The target was a bacterial putative pre-16S rRNA nuclease.

Target sequence: MSVETERTYLGIDYGSRRIGVAKSDPTGLIASALTTLEVRSWRQAIGRLRELIAEYAPRGVVVGYPLHASGEPSAKCEEVEHFIGKLSEVYDGPVYRMDERYSSEEAQQVIHAHGKKAGRDKKRIDRLAAVIILQRFLDERRQS

Starting minibinder sequence: MSPLEMLLRIDFKRLARLKRFMERRAREKRGRGESSAEEEAIVARIEQTMRDSFKEVLGDKPFDYSFLNQ

All structures and binding effects described here were inferred by computation rather than measured.

## R14Q+L15W

The first variant removed a charge and enlarged a hydrophobic side chain in binder helix 1. Neither R14 nor L15 had assignable contacts, because the starting design, the initial incumbent, could not be placed reliably on the target. With R14Q+L15W installed, the binder was predicted to be inferior. Its placement was also uncertain, leaving the loss unexplained.

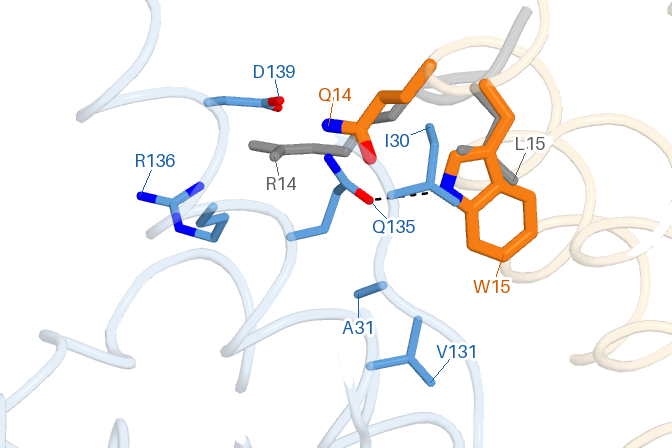
R14Q+L15W with target I30, A31, V131, Q135, R136 and D139, showing old side chains in gray, new ones in orange and target residues in blue. Throughout, dashed lines are the polar contacts of just the one model drawn; a bond that most other predictions lack is treated as absent in the text.

## L4F+E56R

These swaps made L4 in helix 1 aromatic and reversed the charge of E56 in helix 2, neither residue having known partners. Predicted affinity after L4F+E56R stood below that of the incumbent. No dependable contacts emerged to implicate either the ring or the charge.

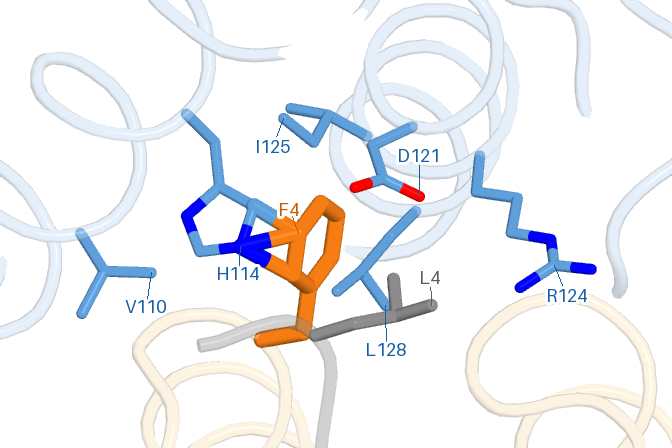
L4F with target V110, H114, D121, R124, I125 and L128.

## L7F+T49H

Rings replaced L7 in helix 1 and the small, polar T49 in helix 2, whose contacts were undefined. Against the incumbent, L7F+T49H was computed to be weaker. The added bulk may have been awkward to accommodate, but the model was too uncertain to show this.

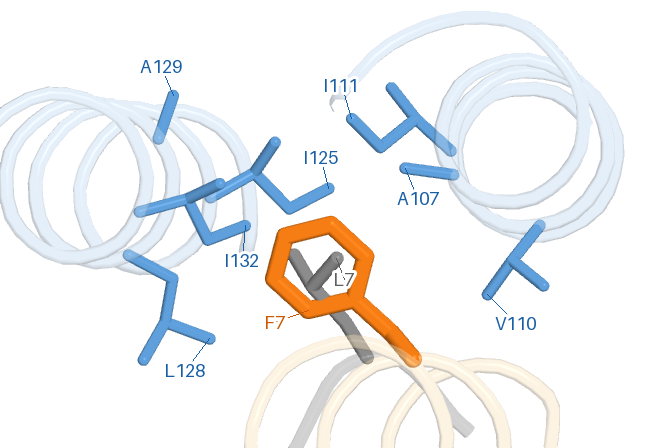
L7F with target V110, I125, L128 and I132 among the surrounding residues.

## P3E+L18Y

Within helix 1, the rigid P3 became acidic and L18 became a hydroxyl-bearing aromatic. What either had touched was unknown. The P3E+L18Y variant was about the same as the incumbent in predicted binding. It found no settled position on the target and was not retained.

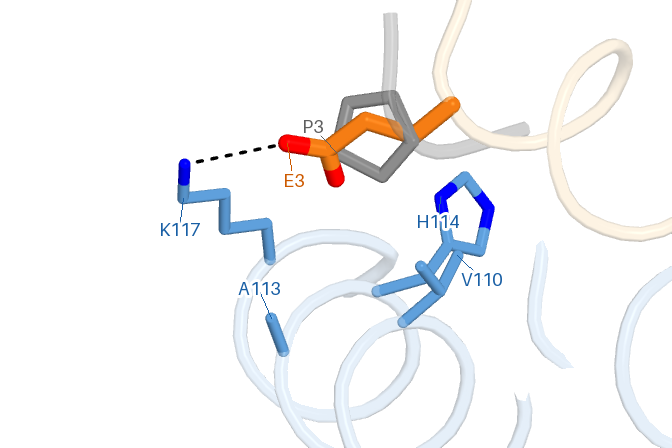
P3E with target V110, A113, H114 and K117.

## R14K+I42E

Here R14 was shortened but kept its charge, while the hydrophobic I42 of helix 2 became acidic. Neither had an established contact. With both swaps installed, the binder proved inferior in the prediction. Its binding mode remained unresolved, so no particular interaction accounted for the decline.

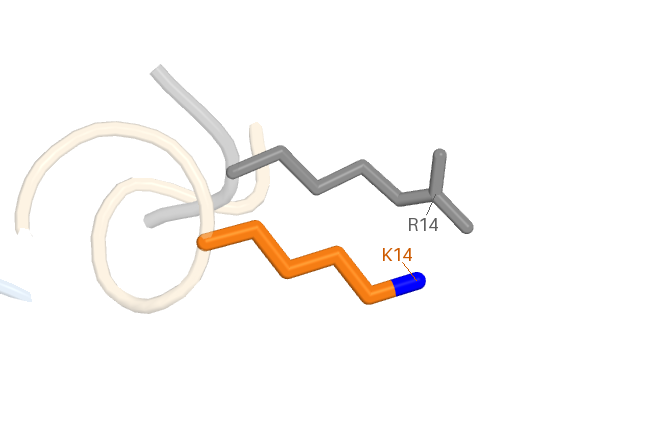
R14K, with the old binder laid onto the new pose and no target residue close enough to draw.

## R45E+E56D

Two helix 2 residues without known partners were changed, reversing the charge of R45 and shortening E56. Modelled affinity afterwards stood below that of the incumbent. The new contacts were indeterminate, although aspartate's poorer helix-forming tendency could have contributed.

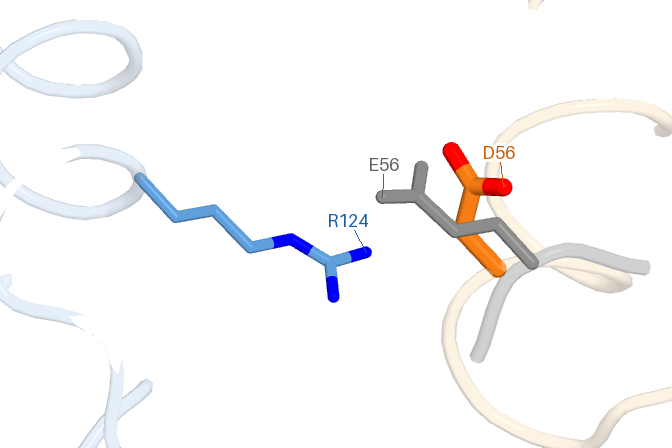
E56D with target R124, the old binder superimposed on the new pose.

## L4Y+R45K

Tyrosine replaced the aliphatic L4, and lysine kept the charge of R45 without its guanidinium group. The original contacts could not be assigned. Relative to the incumbent, L4Y+R45K was predicted to be weaker, with no trustworthy interface. Both aromatics tried at position 4 had accompanied losses, though neither was tested alone.

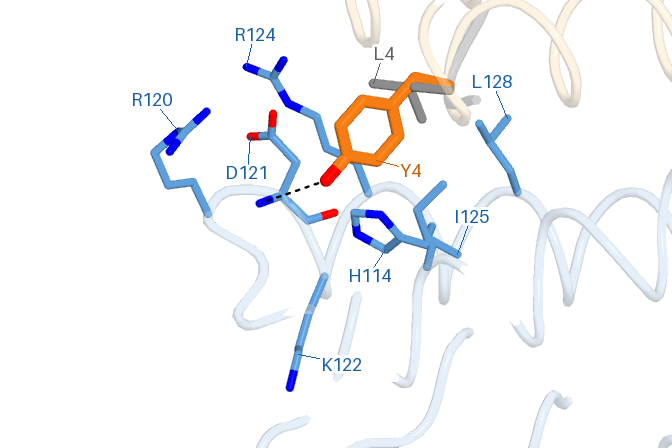
L4Y with target residues including D121, R124, I125 and L128.

## P3V+E56R

This variant paired a small, branched hydrophobe in place of P3 with the charge reversal at E56, both at sites with undefined surroundings. It was expected to be a weaker binder than the incumbent. Its docking was too doubtful to supply a reason, although E56R had now appeared in two losing pairs.

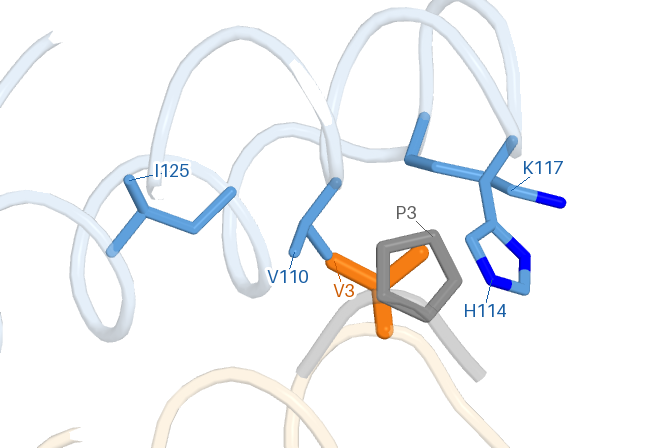
P3V with target V110, H114, K117 and I125.

## R14Q+E56Y

Each helix lost a charged residue of unknown role, R14 to an amide and E56 to an aromatic. With R14Q+E56Y in place, the design was modelled as an inferior binder. One or both charges may have been useful, but no reliable contacts supported that inference.

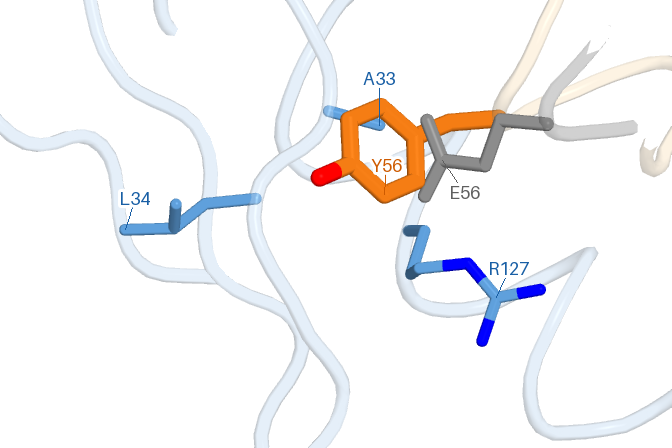
E56Y with target A33, L34 and R127.

## L15Q+I46E

Polar side chains replaced L15 in helix 1 and I46 in helix 2, two hydrophobes without identified target partners. Computed affinity fell below that of the incumbent. The complex stayed ill defined, and lost hydrophobic packing, within the binder or against the target, was only a possible cause.

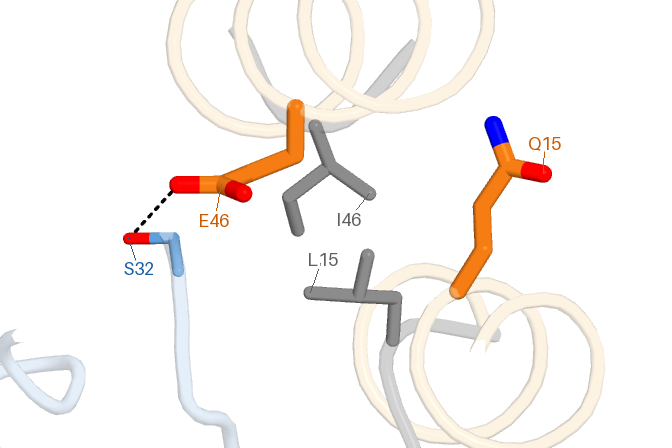
L15Q+I46E with target S32, the old binder overlaid on the new pose.

## L18I+I42N

The binder's L18 became its β-branched isomer, and I42 became a small amide. Neither had been located against the target. Compared with the incumbent, L18I+I42N was predicted to be roughly equivalent and was not kept. Without a credible complex, this tolerance said little about either site.

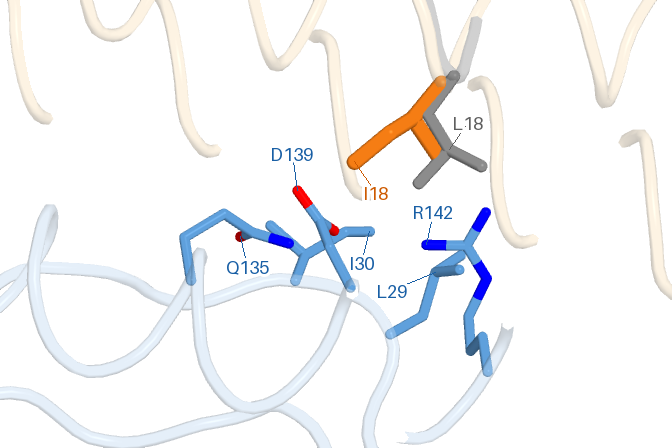
L18I with target L29, I30, Q135, D139 and R142.

## I10Q+E56R

The hydrophobic I10 of helix 1 became polar, and E56 again became arginine. Their earlier contacts were unknown. The I10Q+E56R variant was a weaker predicted binder than the incumbent, and its orientation was unresolved. All three pairs containing E56R had lost, which suggested, without isolating, a cost of the reversal.

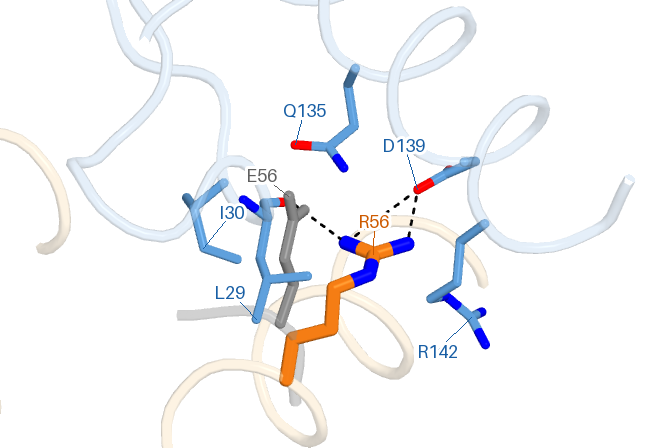
E56R with target L29, I30, Q135, D139 and R142, the old binder laid onto the new pose.

## L7N+R45H

Asparagine removed hydrophobic surface at L7, while histidine largely removed the charge of R45. Neither original residue had a defined partner. With these swaps installed, the binder was computed to be inferior. No firm contacts explained this, though asparagine is generally less suited to helices than leucine.

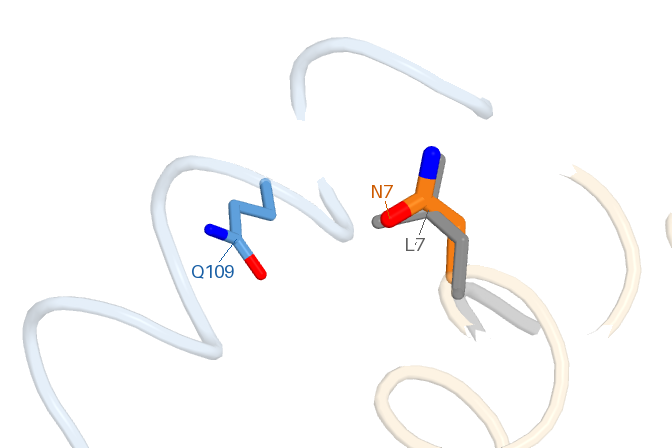
L7N with target Q109, the old binder superimposed on the new pose.

## P3I+E39D

Isoleucine replaced P3 near the start of helix 1, and E39 in helix 2 was shortened, neither having assignable contacts. Predicted affinity after P3I+E39D stood far above that of the incumbent, and both swaps were carried forward.

The binder could now be placed with confidence. Its I3 rested against target I125, whereas D39 made no lasting target contact. A hydrophobic side chain at position 3 plausibly anchored the end of the helix, although the swaps were not separated. The similar P3V had been part of a losing pair, perhaps because valine is shorter or because E56R masked a benefit.

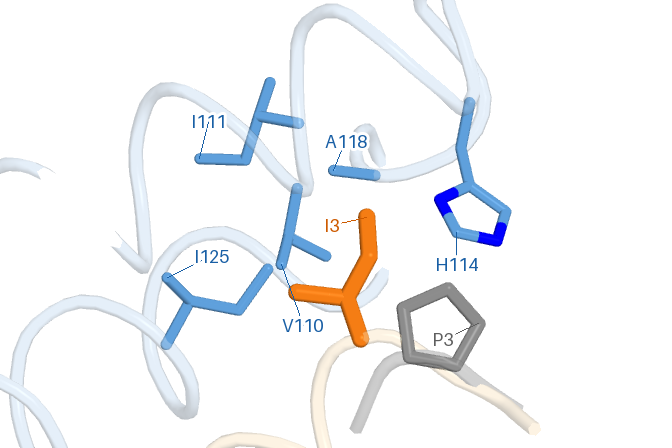
P3I with target V110, I111, H114, A118 and I125.

## D11Y+E23K

Two acids in helix 1 were replaced. D11 had only grazed target V131, I132 and Q135, and E23 had no persistent target contact. Against the incumbent, D11Y+E23K was predicted to be stronger, and it became the new incumbent.

Y11 hydrogen-bonded to the backbone of target A31 and lay against A31 and V131, while binder V57 gained contact with target L128. Tyrosine probably suited this largely nonpolar site better than a carboxylate, offering a ring for packing and a hydroxyl for the backbone. K23 made no steady contact, but an effect of its charge could not be excluded.

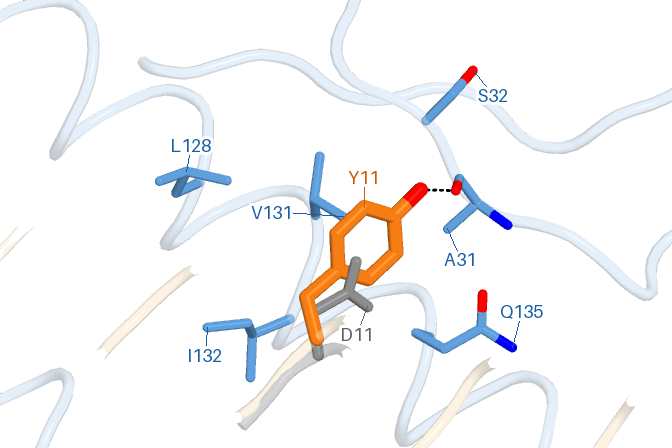
D11Y with target A31, S32, L128, V131, I132 and Q135.

## I3L+R14N

Leucine replaced I3, which in the incumbent touched target A113, K116 and I125. Asparagine replaced R14, which formed salt bridges with target E106 and D139 and lay along Q135 and the like-charged R136. The I3L+R14N variant was modelled as a weaker binder than the incumbent.

L3 kept target A113 and I125 but lost K116, and N14 merely brushed target Q135, R136 and D139. Losing the salt bridges probably outweighed any relief of repulsion, though poorer packing at position 3 may have shared responsibility.

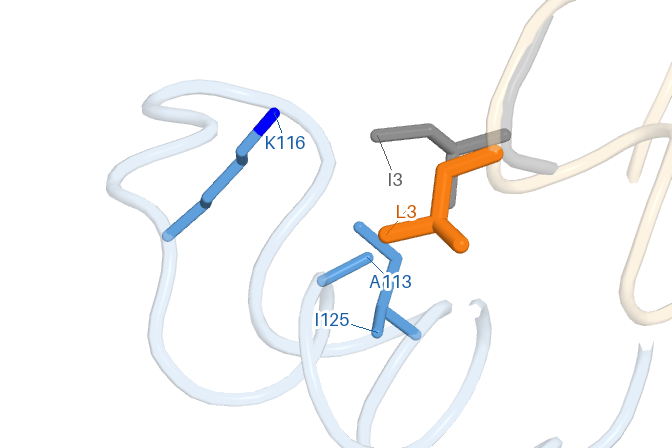
I3L with target A113, K116 and I125.

## F21Y+I42V

This pair added a hydroxyl to F21, which leaned on target R142, and trimmed I42, which met target loop residues T27 and L29. With F21Y+I42V installed, the binder was predicted to be about equivalent, and the incumbent stayed.

Y21 still contacted target R142, and V42 kept target L29 while losing T27. The aromatic ring and the hydrophobic contact apparently sufficed, unless opposing effects cancelled.

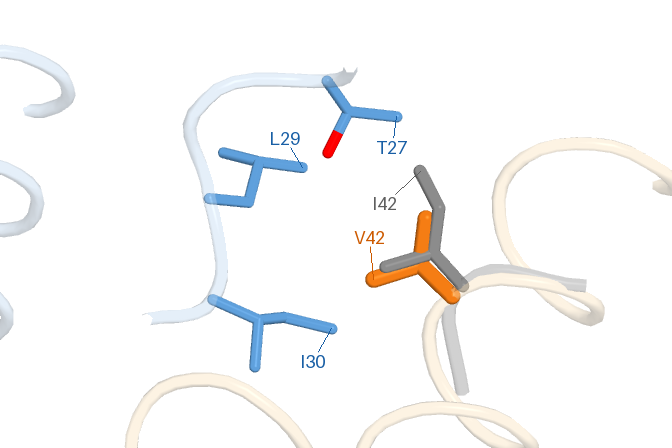
I42V with target T27, L29 and I30.

## Y11M+I46Y

Methionine replaced Y11, which hydrogen-bonded to target A31 and packed against A31 and V131. Tyrosine replaced I46, which sat on target I30. Predicted affinity after Y11M+I46Y stood far below that of the incumbent.

M11 touched target L128 and V131 but lost A31 and its hydrogen bond, while Y46 remained on target I30. The likeliest cause was that a flexible thioether could replace neither ring nor hydroxyl, although bulk at position 46 may also have been costly.

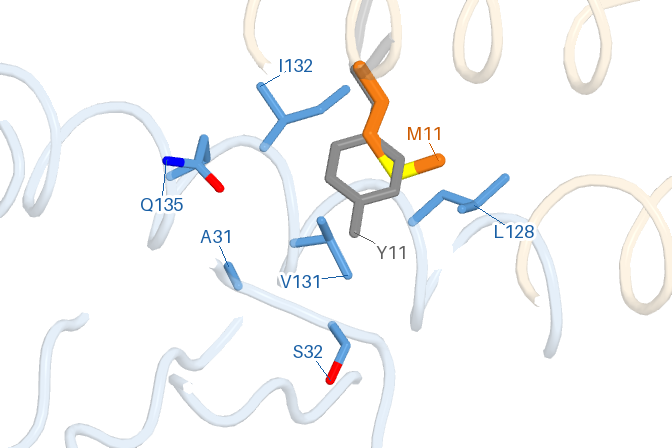
Y11M with target A31, S32, L128, V131, I132 and Q135.

## The resulting design and its interface

The best design carried P3I+D11Y+E23K+E39D and was predicted to bind far better than the start, through a confidently modelled interface.

Final sequence: MSILEMLLRIYFKRLARLKRFMKRRAREKRGRGESSAEDEAIVARIEQTMRDSFKEVLGDKPFDYSFLNQ

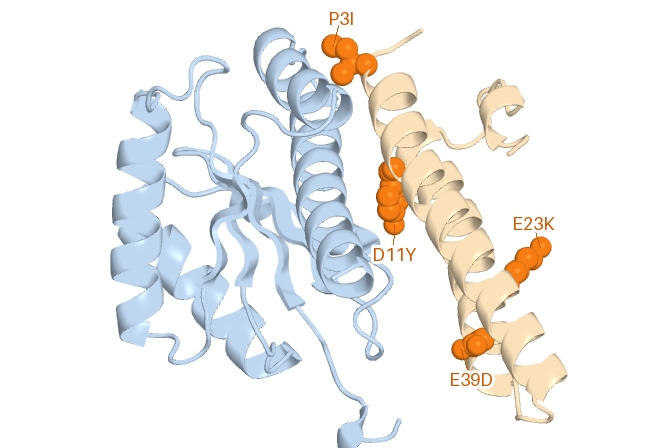
The whole final complex, with the target in pale blue, the binder in pale orange and side chains differing from the start as orange spheres.

The predictions favored a hydrophobic face on binder helix 1, with I3, L4, L7 and I10 together covering the target's helical surface around V110, I125, L128 and I132. The best-supported choices, although all came from paired swaps, were isoleucine at position 3, tyrosine at 11 to reach the backbone of target A31, and arginine at 14 to bridge target E106 and D139. Farther along, binder L18 and F21 met target R142, and position 21 appeared to accept tyrosine as well.

On helix 2, the favored design set I42 against target T27 and L29, and I46 and T49 against target I30. Binder R45 and E56 supplied opposite charges for target D25 and R127, respectively, while binder V57 packed against target L128 and made a backbone hydrogen bond with target R124. The predictions argued most clearly against pairs that removed the tyrosine at 11 or the long cation at 14. More tentatively, they disfavored aromatics at 4, 7 or 46, polar replacements at 7, 10 or 46, and charge reversal at 45 or 56.